# Designing a minibinder against a bacterial acylphosphatase

The target, a bacterial acylphosphatase: MNEDIYAVNLYVSGRVQGVGFRFYTVRVAKRFGITGWVRNLYDGRVEIYAEGRKPNVQGFIEEIKVGPPSAHVSNVVEHWKKIPKHHFGDFSITF

The starting binder, a 90-residue miniprotein: MEERERRELERLLDKFLYFQVEDVDYFVEEGEDEEFLYREVLNMYLRQFRKAARRYPGVSEEIKEEFLRRLEEGFRDAVERARRRRRRRR

Modelled complex:
């Protein structure tokens, strides 16, 4: 009944840069209908902002915890919030 | 004003060049062909740099185009280096 939109900020640690992680993230986001962005941080982590309906965001996060074949995800920090509407119209790599 | 914005955009270009090398190295090692590299990887970097450069109206279009050429040249150089390394590791 309620069509709530959720956002999550994710901080992904491990061997997650230089393994195609951001490109994997774009593919998964499109599959789950997620909007937002992904970027590499200079400290070696990957940061993601993802928005969508809660089950879709949850499914997206589960795929992020798996990662692409060459990655090793050691930790994912999640900061959830409910938002009134989508802030982004697509999902893209940013810097 | 123009000089400050130019320096900021050039620092952003350096960031793009840095991460671009990592992506190129990965995809070349995975065996991706030039069509994929240019269509998927370079095109993404060029698109995102153009988008970011719009926030720097004090930088001339000539300078922005020069920075885009440097990004593309850096990409091409990274591809060449990565392919030489891959061939040597038979």
């Amino acid at each position: 009944m309620n069509e709530d939109i959720y956002a999550v900020n994710l901080y992904v640690s491990g061997r997650v840069q230089g393994v195609g992680f951001r490109f994997y993230t774009v593919r998964v986001a499109k599959r789950f209908g997620i909007t937002g962005w992904v970027r590499n941080l200079y400290d070696g982590r990957v940061e993601i902002y993802a928005e969508g309906r809660k089950p879709n965001v949850q499914g997206f996060i589960e795929e992020i915890k798996v990662g692409p074949p060459s990655a090793h995800v050691s930790n994912v920090v999640e900061h959830w919030k409910k938002i009134p509407k989508h802030h982004f119209g697509d999902f893209s790599i940013t810097f | 004003m123009e000089e400050r914005e130019r320096r900021e955009l050039e620092r952003l270009l350096d960031k793009f060049l840095y991460f671009q090398v990592e992506d190129v190295d990965y995809f070349v090692e995975e065996g991706e062909d030039e069509e994929f590299l240019y269509r998927e990887v370079l095109n993404m970097y060029l698109r995102q740099f153009r988008k970011a450069a719009r926030r720097y109206p004090g930088v001339s279009e000539e300078i922005k185009e020069e920075f885009l050429r440097r990004l593309e040249e850096g990409f091409r150089d990274a591809v060449e280096r990565a392919r030489r390394r891959r061939r040597r590791r038979r």

The site spans a target loop (Gly18, Val19 and Gly20) with Ser70 nearby, the helical residues Arg22 and Phe23, a patch around Asn40 and Tyr42, and the chain's end, from Ile93 to Phe95. The binder meets this surface with its first two helices. Every structure and binding outcome described here is computed rather than measured.

Each candidate makes substitutions in the template, the best design so far.

## The Arg22 and Phe23 helix and the neighboring loop

D23G is predicted to be a large regression from the template. The binder's Asp23 forms a salt bridge with the target's Arg22 and rests against its Phe23; with glycine, no reliable binding arrangement emerges. Glycine removes the charge and destabilizes helices, and either effect could explain the loss.

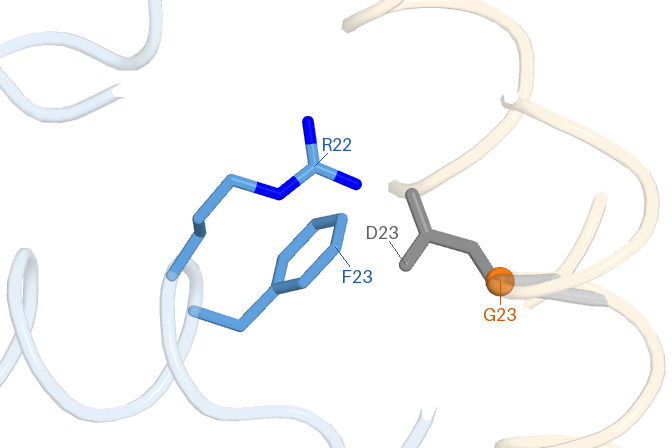
D23G is overlaid on the template's pose near target Arg22 and Phe23, with the old side chain in gray, the new in orange and target residues in blue. Dashes in these pictures mark polar contacts in a single prediction; the description keeps to bonds found in a majority of the models.

It seems from the prediction that F16Y+D23G binds far less strongly than the template. The binder's Phe16, which touches the target's Phe95, gains a hydroxyl, but the complex is again uncertain. Since D23G is damaging alone, we learn only that tyrosine does not rescue it.

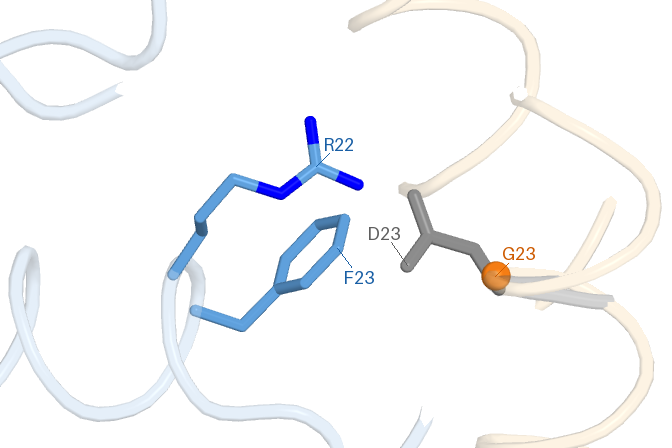
D23G is superimposed on the template's pose beside target Arg22 and Phe23.

Evaluated next, Y26F+N43G is predicted to bind more strongly and becomes the template. The binder's Phe26 lies against the target's Gly18, Val19, Gly20 and Ser70, as tyrosine did, but gives up a hydrogen bond to the Val19 backbone. That bond appears dispensable, perhaps because glycines leave an open surface that suits a plain ring. Binder position 43, on helix 2, makes no lasting contact before or after, but neither substitution is tested alone, so credit cannot be assigned.

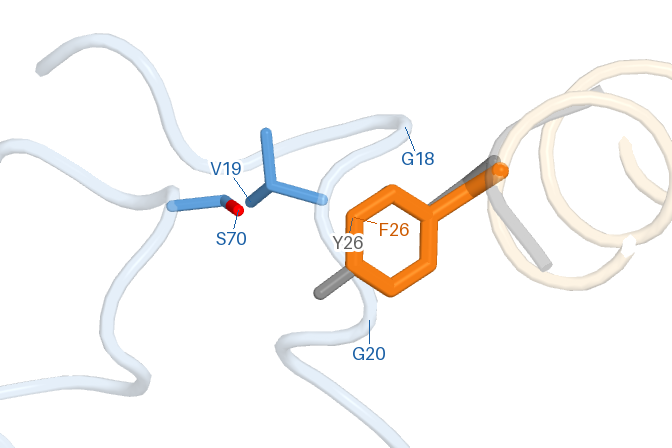
Y26F is shown with target Gly18, Val19, Gly20 and Ser70.

## The surface around Phe95 and Tyr42

With Y45H+Q48M, predicted binding suffers severely. On binder helix 2, Tyr45 hydrogen-bonds to the target's Arg22 and touches its Phe95, while Gln48 lies against Ile93 and Phe95. The candidate cannot be placed with confidence. Histidine may be too short to bridge the same residues, though methionine could also be responsible.

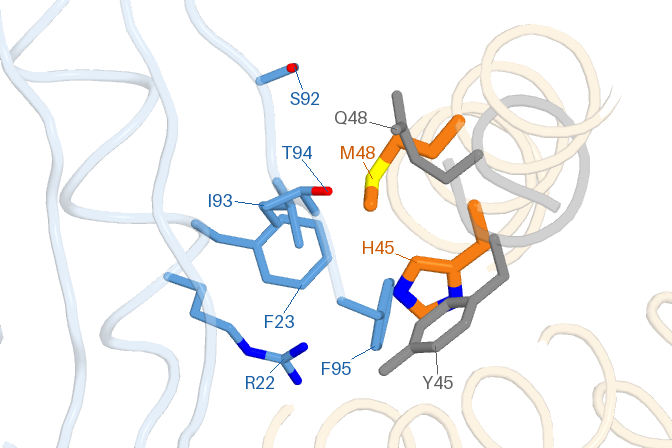
Y45H+Q48M is shown with target Arg22, Phe23 and Ser92 through Phe95.

For F16L+F19M, modelled binding deteriorates sharply. Both new side chains still reach the target's Phe95, but Met19 lacks the old ring's contacts with Asn40 and Tyr42. The binder's Lys15 and Tyr18 also leave Tyr42, and Lys15 loses the template's hydrogen bond to the Phe95 backbone. A new bond from binder Gln48 to the target's Ile93 backbone evidently does not compensate. Position 19 may need a broad ring, although leucine at 16 could contribute to the loss.

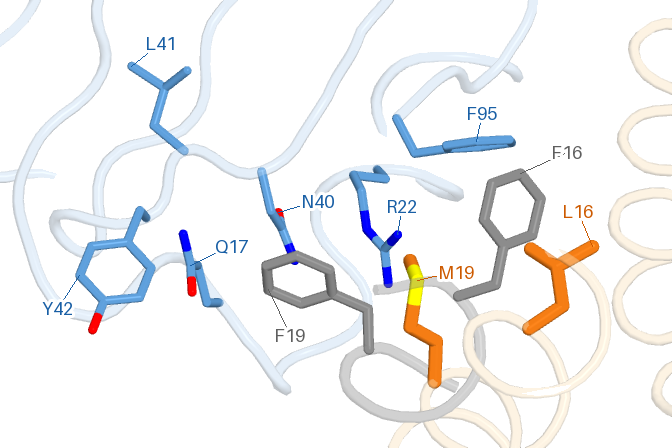
F16L+F19M is shown with target Gln17, Arg22, Asn40, Leu41, Tyr42 and Phe95.

Relative to the template, K15V+D23S makes a much poorer predicted binder. Valine cannot reproduce the side-chain bond from binder Lys15 to the target's Phe95 backbone and has less reach toward Tyr42, while serine cannot form a salt bridge with Arg22. No dependable complex results. Alongside D23G, this suggests that the acid matters, without isolating its role.

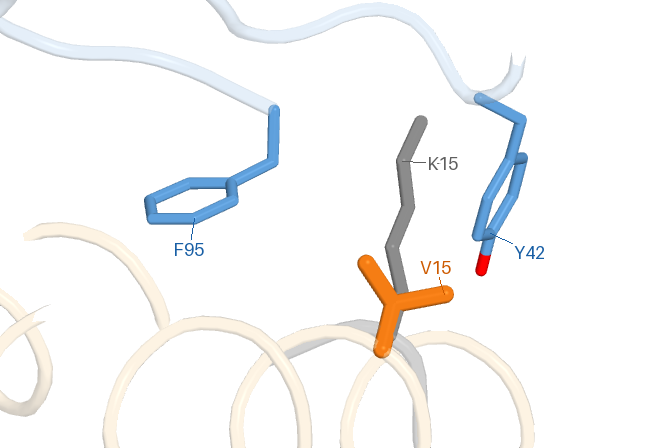
K15V is overlaid on the template's pose near target Tyr42 and Phe95.

## The aromatic face of helix 1

F26I+F27Y is a large predicted step down from the template. The binder's Phe26 covers the target's glycine-rich loop and Phe27 meets its Phe23, but the candidate's placement is uncertain. Branched isoleucine may cover the loop poorly, or the added hydroxyl at 27 may be hard to accommodate.

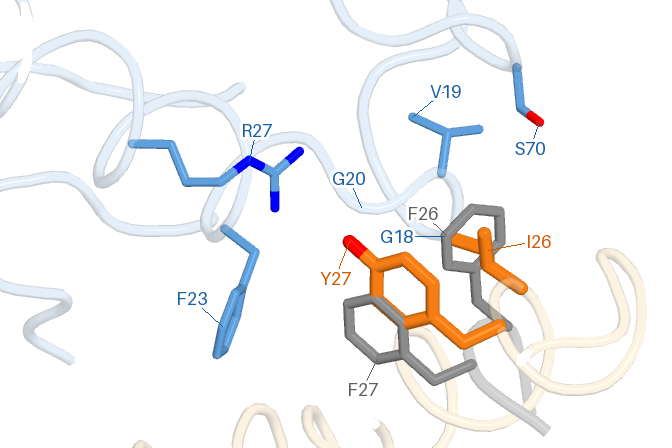
F26I+F27Y is shown with target Gly18, Val19, Gly20, Phe23, Arg27 and Ser70.

The F19Y+Q20L candidate appears, in the models, to bind more strongly than the template and replaces it. The binder's Tyr19 keeps a ring against the target's Asn40 and Phe95, although it no longer touches Tyr42, and neither do binder Lys15 and Tyr18. Tyr42 therefore seems optional. Position 20 has no persistent target contact as either residue, though leucine might stabilize the helix. The contacts do not explain the gain, which belongs to the pair.

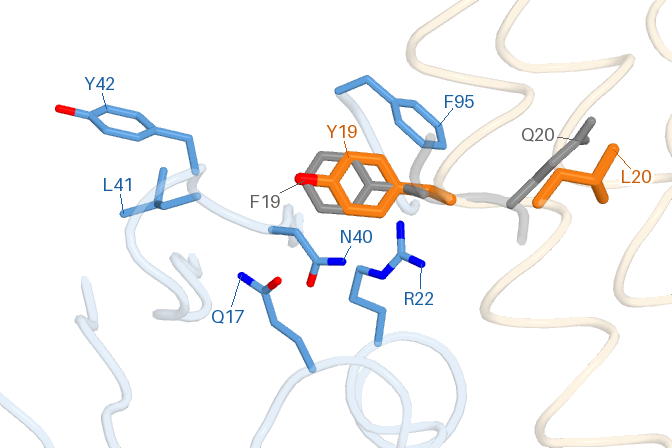
F19Y+Q20L is shown with target Gln17, Arg22, Asn40, Leu41, Tyr42 and Phe95.

On evaluation, F27M+E30R is predicted to bind far more weakly. The binder's Met27 still meets the target's Phe23, and position 30 only grazes Ser70 whichever charge it carries. These contacts leave the drop unexplained; losing the ring and reversing the charge are both possible causes.

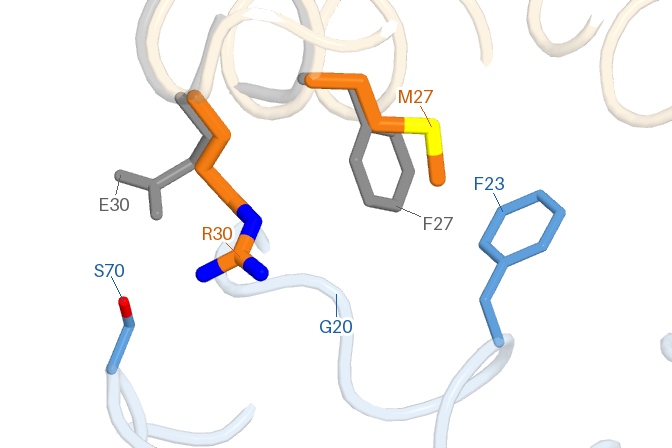
F27M+E30R is shown with target Gly20, Phe23 and Ser70.

## Helix 2 between Phe23 and Phe95

In the case of M44I+Q48W, computed binding suffers heavily. The binder's Met44 touches the target's Phe23, Ile93 and Phe95, with Gln48 sharing the latter two. The candidate finds no convincing orientation. Isoleucine may lack methionine's reach, and tryptophan may crowd the surface.

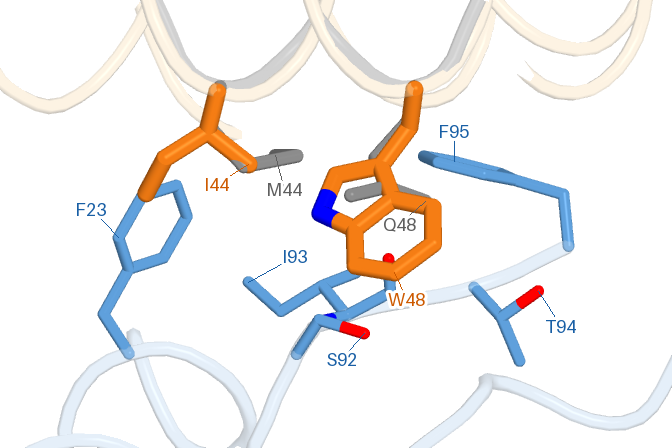
M44I+Q48W is laid onto the template's pose near target Phe23 and Ser92 through Phe95.

For M44R+Y45M, binding is expected to deteriorate greatly, and the pose is again unreliable. Arginine brings charge to a position that faces hydrophobic target residues, while methionine removes the ring against Phe95 and the hydroxyl available to Arg22. Either change could plausibly disrupt the interface.

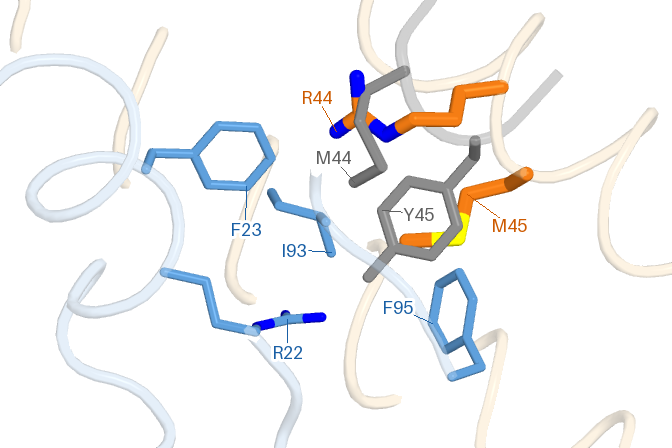
M44R+Y45M is shown with target Arg22, Phe23, Ile93 and Phe95.

## Helix 1 against the target's phenylalanines

Compared with the template, K15R+F16Y gives a far poorer predicted binder. The binder's Tyr16 stays against the target's Phe95, but Arg15 only brushes that residue, losing lysine's hydrogen bond to its backbone. Keeping the positive charge may be insufficient if the geometry changes, although the hydroxyl at 16 could also be costly.

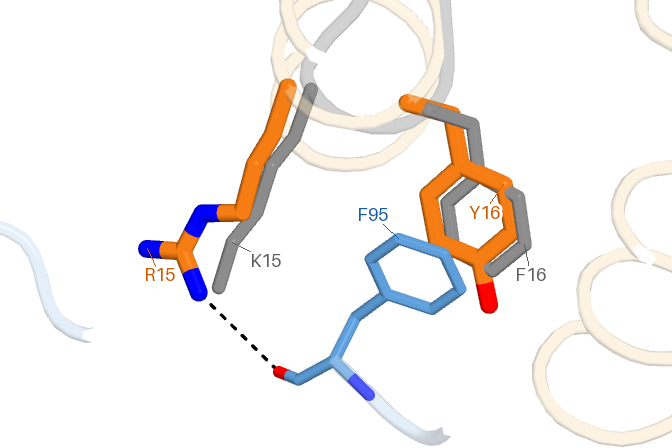
K15R+F16Y is shown beside target Phe95.

F27M alone is a large predicted regression. Methionine still touches the target's Phe23, so contact by itself is not enough; the likely difference is the fit of one phenyl ring against another. This substitution also suffices to explain the earlier F27M+E30R result, leaving the effect of E30R unknown.

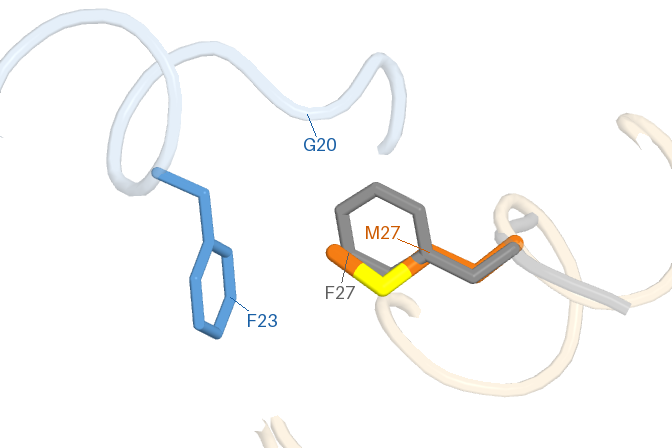
F27M is shown with target Gly20 and Phe23.

The prediction suggests that F16M binds more strongly, and it becomes the template. Both phenylalanine and methionine at binder position 16 touch the target's Phe95, so the contacts do not reveal why. A flexible, unbranched chain may fit more closely than a ring. Leucine and tyrosine appeared here only with other substitutions, so their individual effects remain unclear.

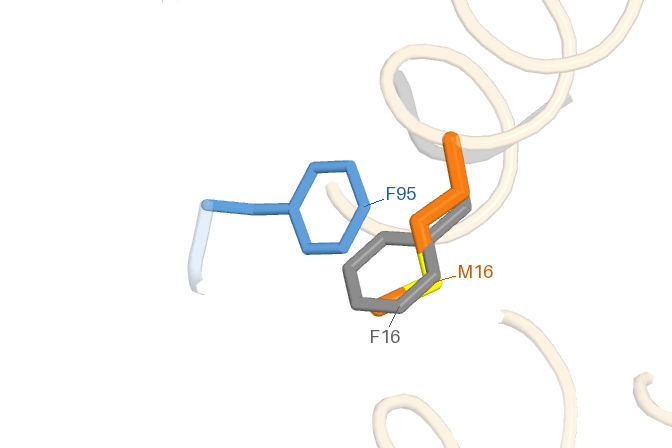
F16M is shown beside target Phe95.

## The rim near Thr94

Evaluated against this template, E32Y+A52Q is predicted to bind about as strongly and is not adopted. Binder position 32, in a loop, makes no sustained contact either way. On helix 2, Gln52 adds a hydrogen bond to the target's Thr94 that alanine could not make. A bond at the rim may gain little because it competes with water.

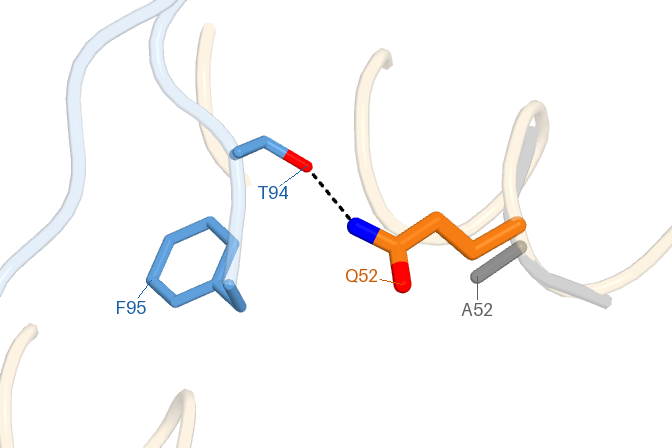
A52Q is shown with target Thr94 and Phe95.

With A52Q+G58L, predicted binding is essentially unaffected, and the template stays. Here the binder's Gln52 only skims the target's Thr94 and Phe95, suggesting that the previous hydrogen bond is not robust. Position 58, in a binder loop, has no regular target contact as glycine or leucine.

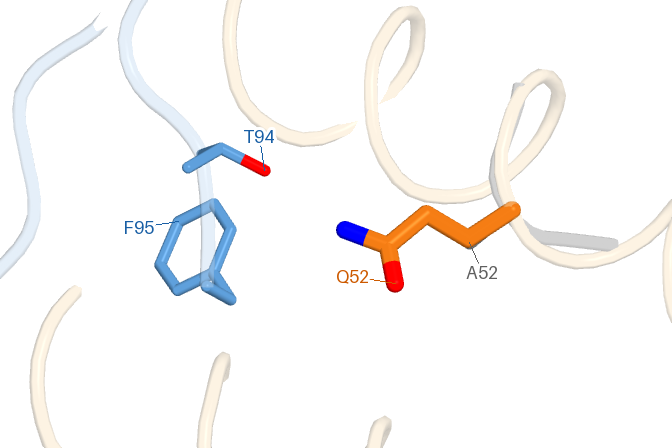
A52Q appears beside target Thr94 and Phe95.

## What the target wants

The best design carries F16M+F19Y+Q20L+Y26F+N43G. It has a confidently modelled interface and is predicted to bind far better than the starting binder.

Its sequence: MEERERRELERLLDKMLYYLVEDVDFFVEEGEDEEFLYREVLGMYLRQFRKAARRYPGVSEEIKEEFLRRLEEGFRDAVERARRRRRRRR

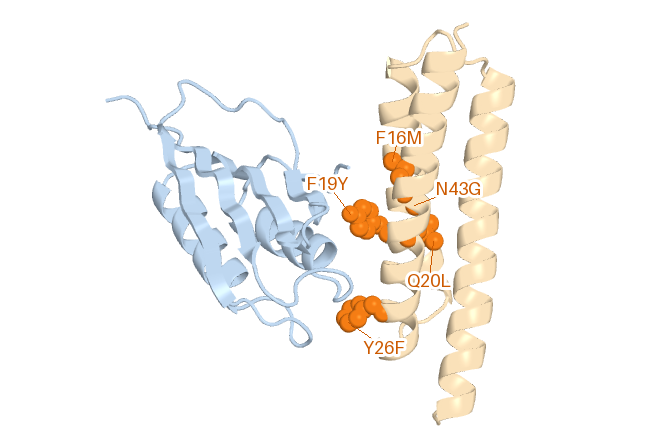
The final complex shows the target in pale blue and the binder in pale orange, with side chains that differ from the start as orange spheres.

The predictions favor a largely hydrophobic face around the target's Phe23 and Phe95, supported by well-placed polar groups. Single substitutions give the clearest guidance for the binder: aspartate at 23 to pair with Arg22, phenylalanine at 27 against Phe23, and methionine at 16 against Phe95.

Combined substitutions more tentatively favor rings at binder position 19, against Asn40 and Phe95, and at 26, over the glycine-rich loop. They also support keeping Lys15 for the Phe95 backbone, Met44 among the hydrophobic side chains, Tyr45 between Arg22 and Phe95, and Gln48 beside Ile93. The binder's Val41 also touches Phe23 but is never varied.

The models argue against removing the acid at 23, replacing the ring at 27 with methionine and, less certainly, adding charge or bulk around 44 and 48. Contact with the target's Tyr42 appears optional, and reaching its Thr94 brings no clear predicted benefit.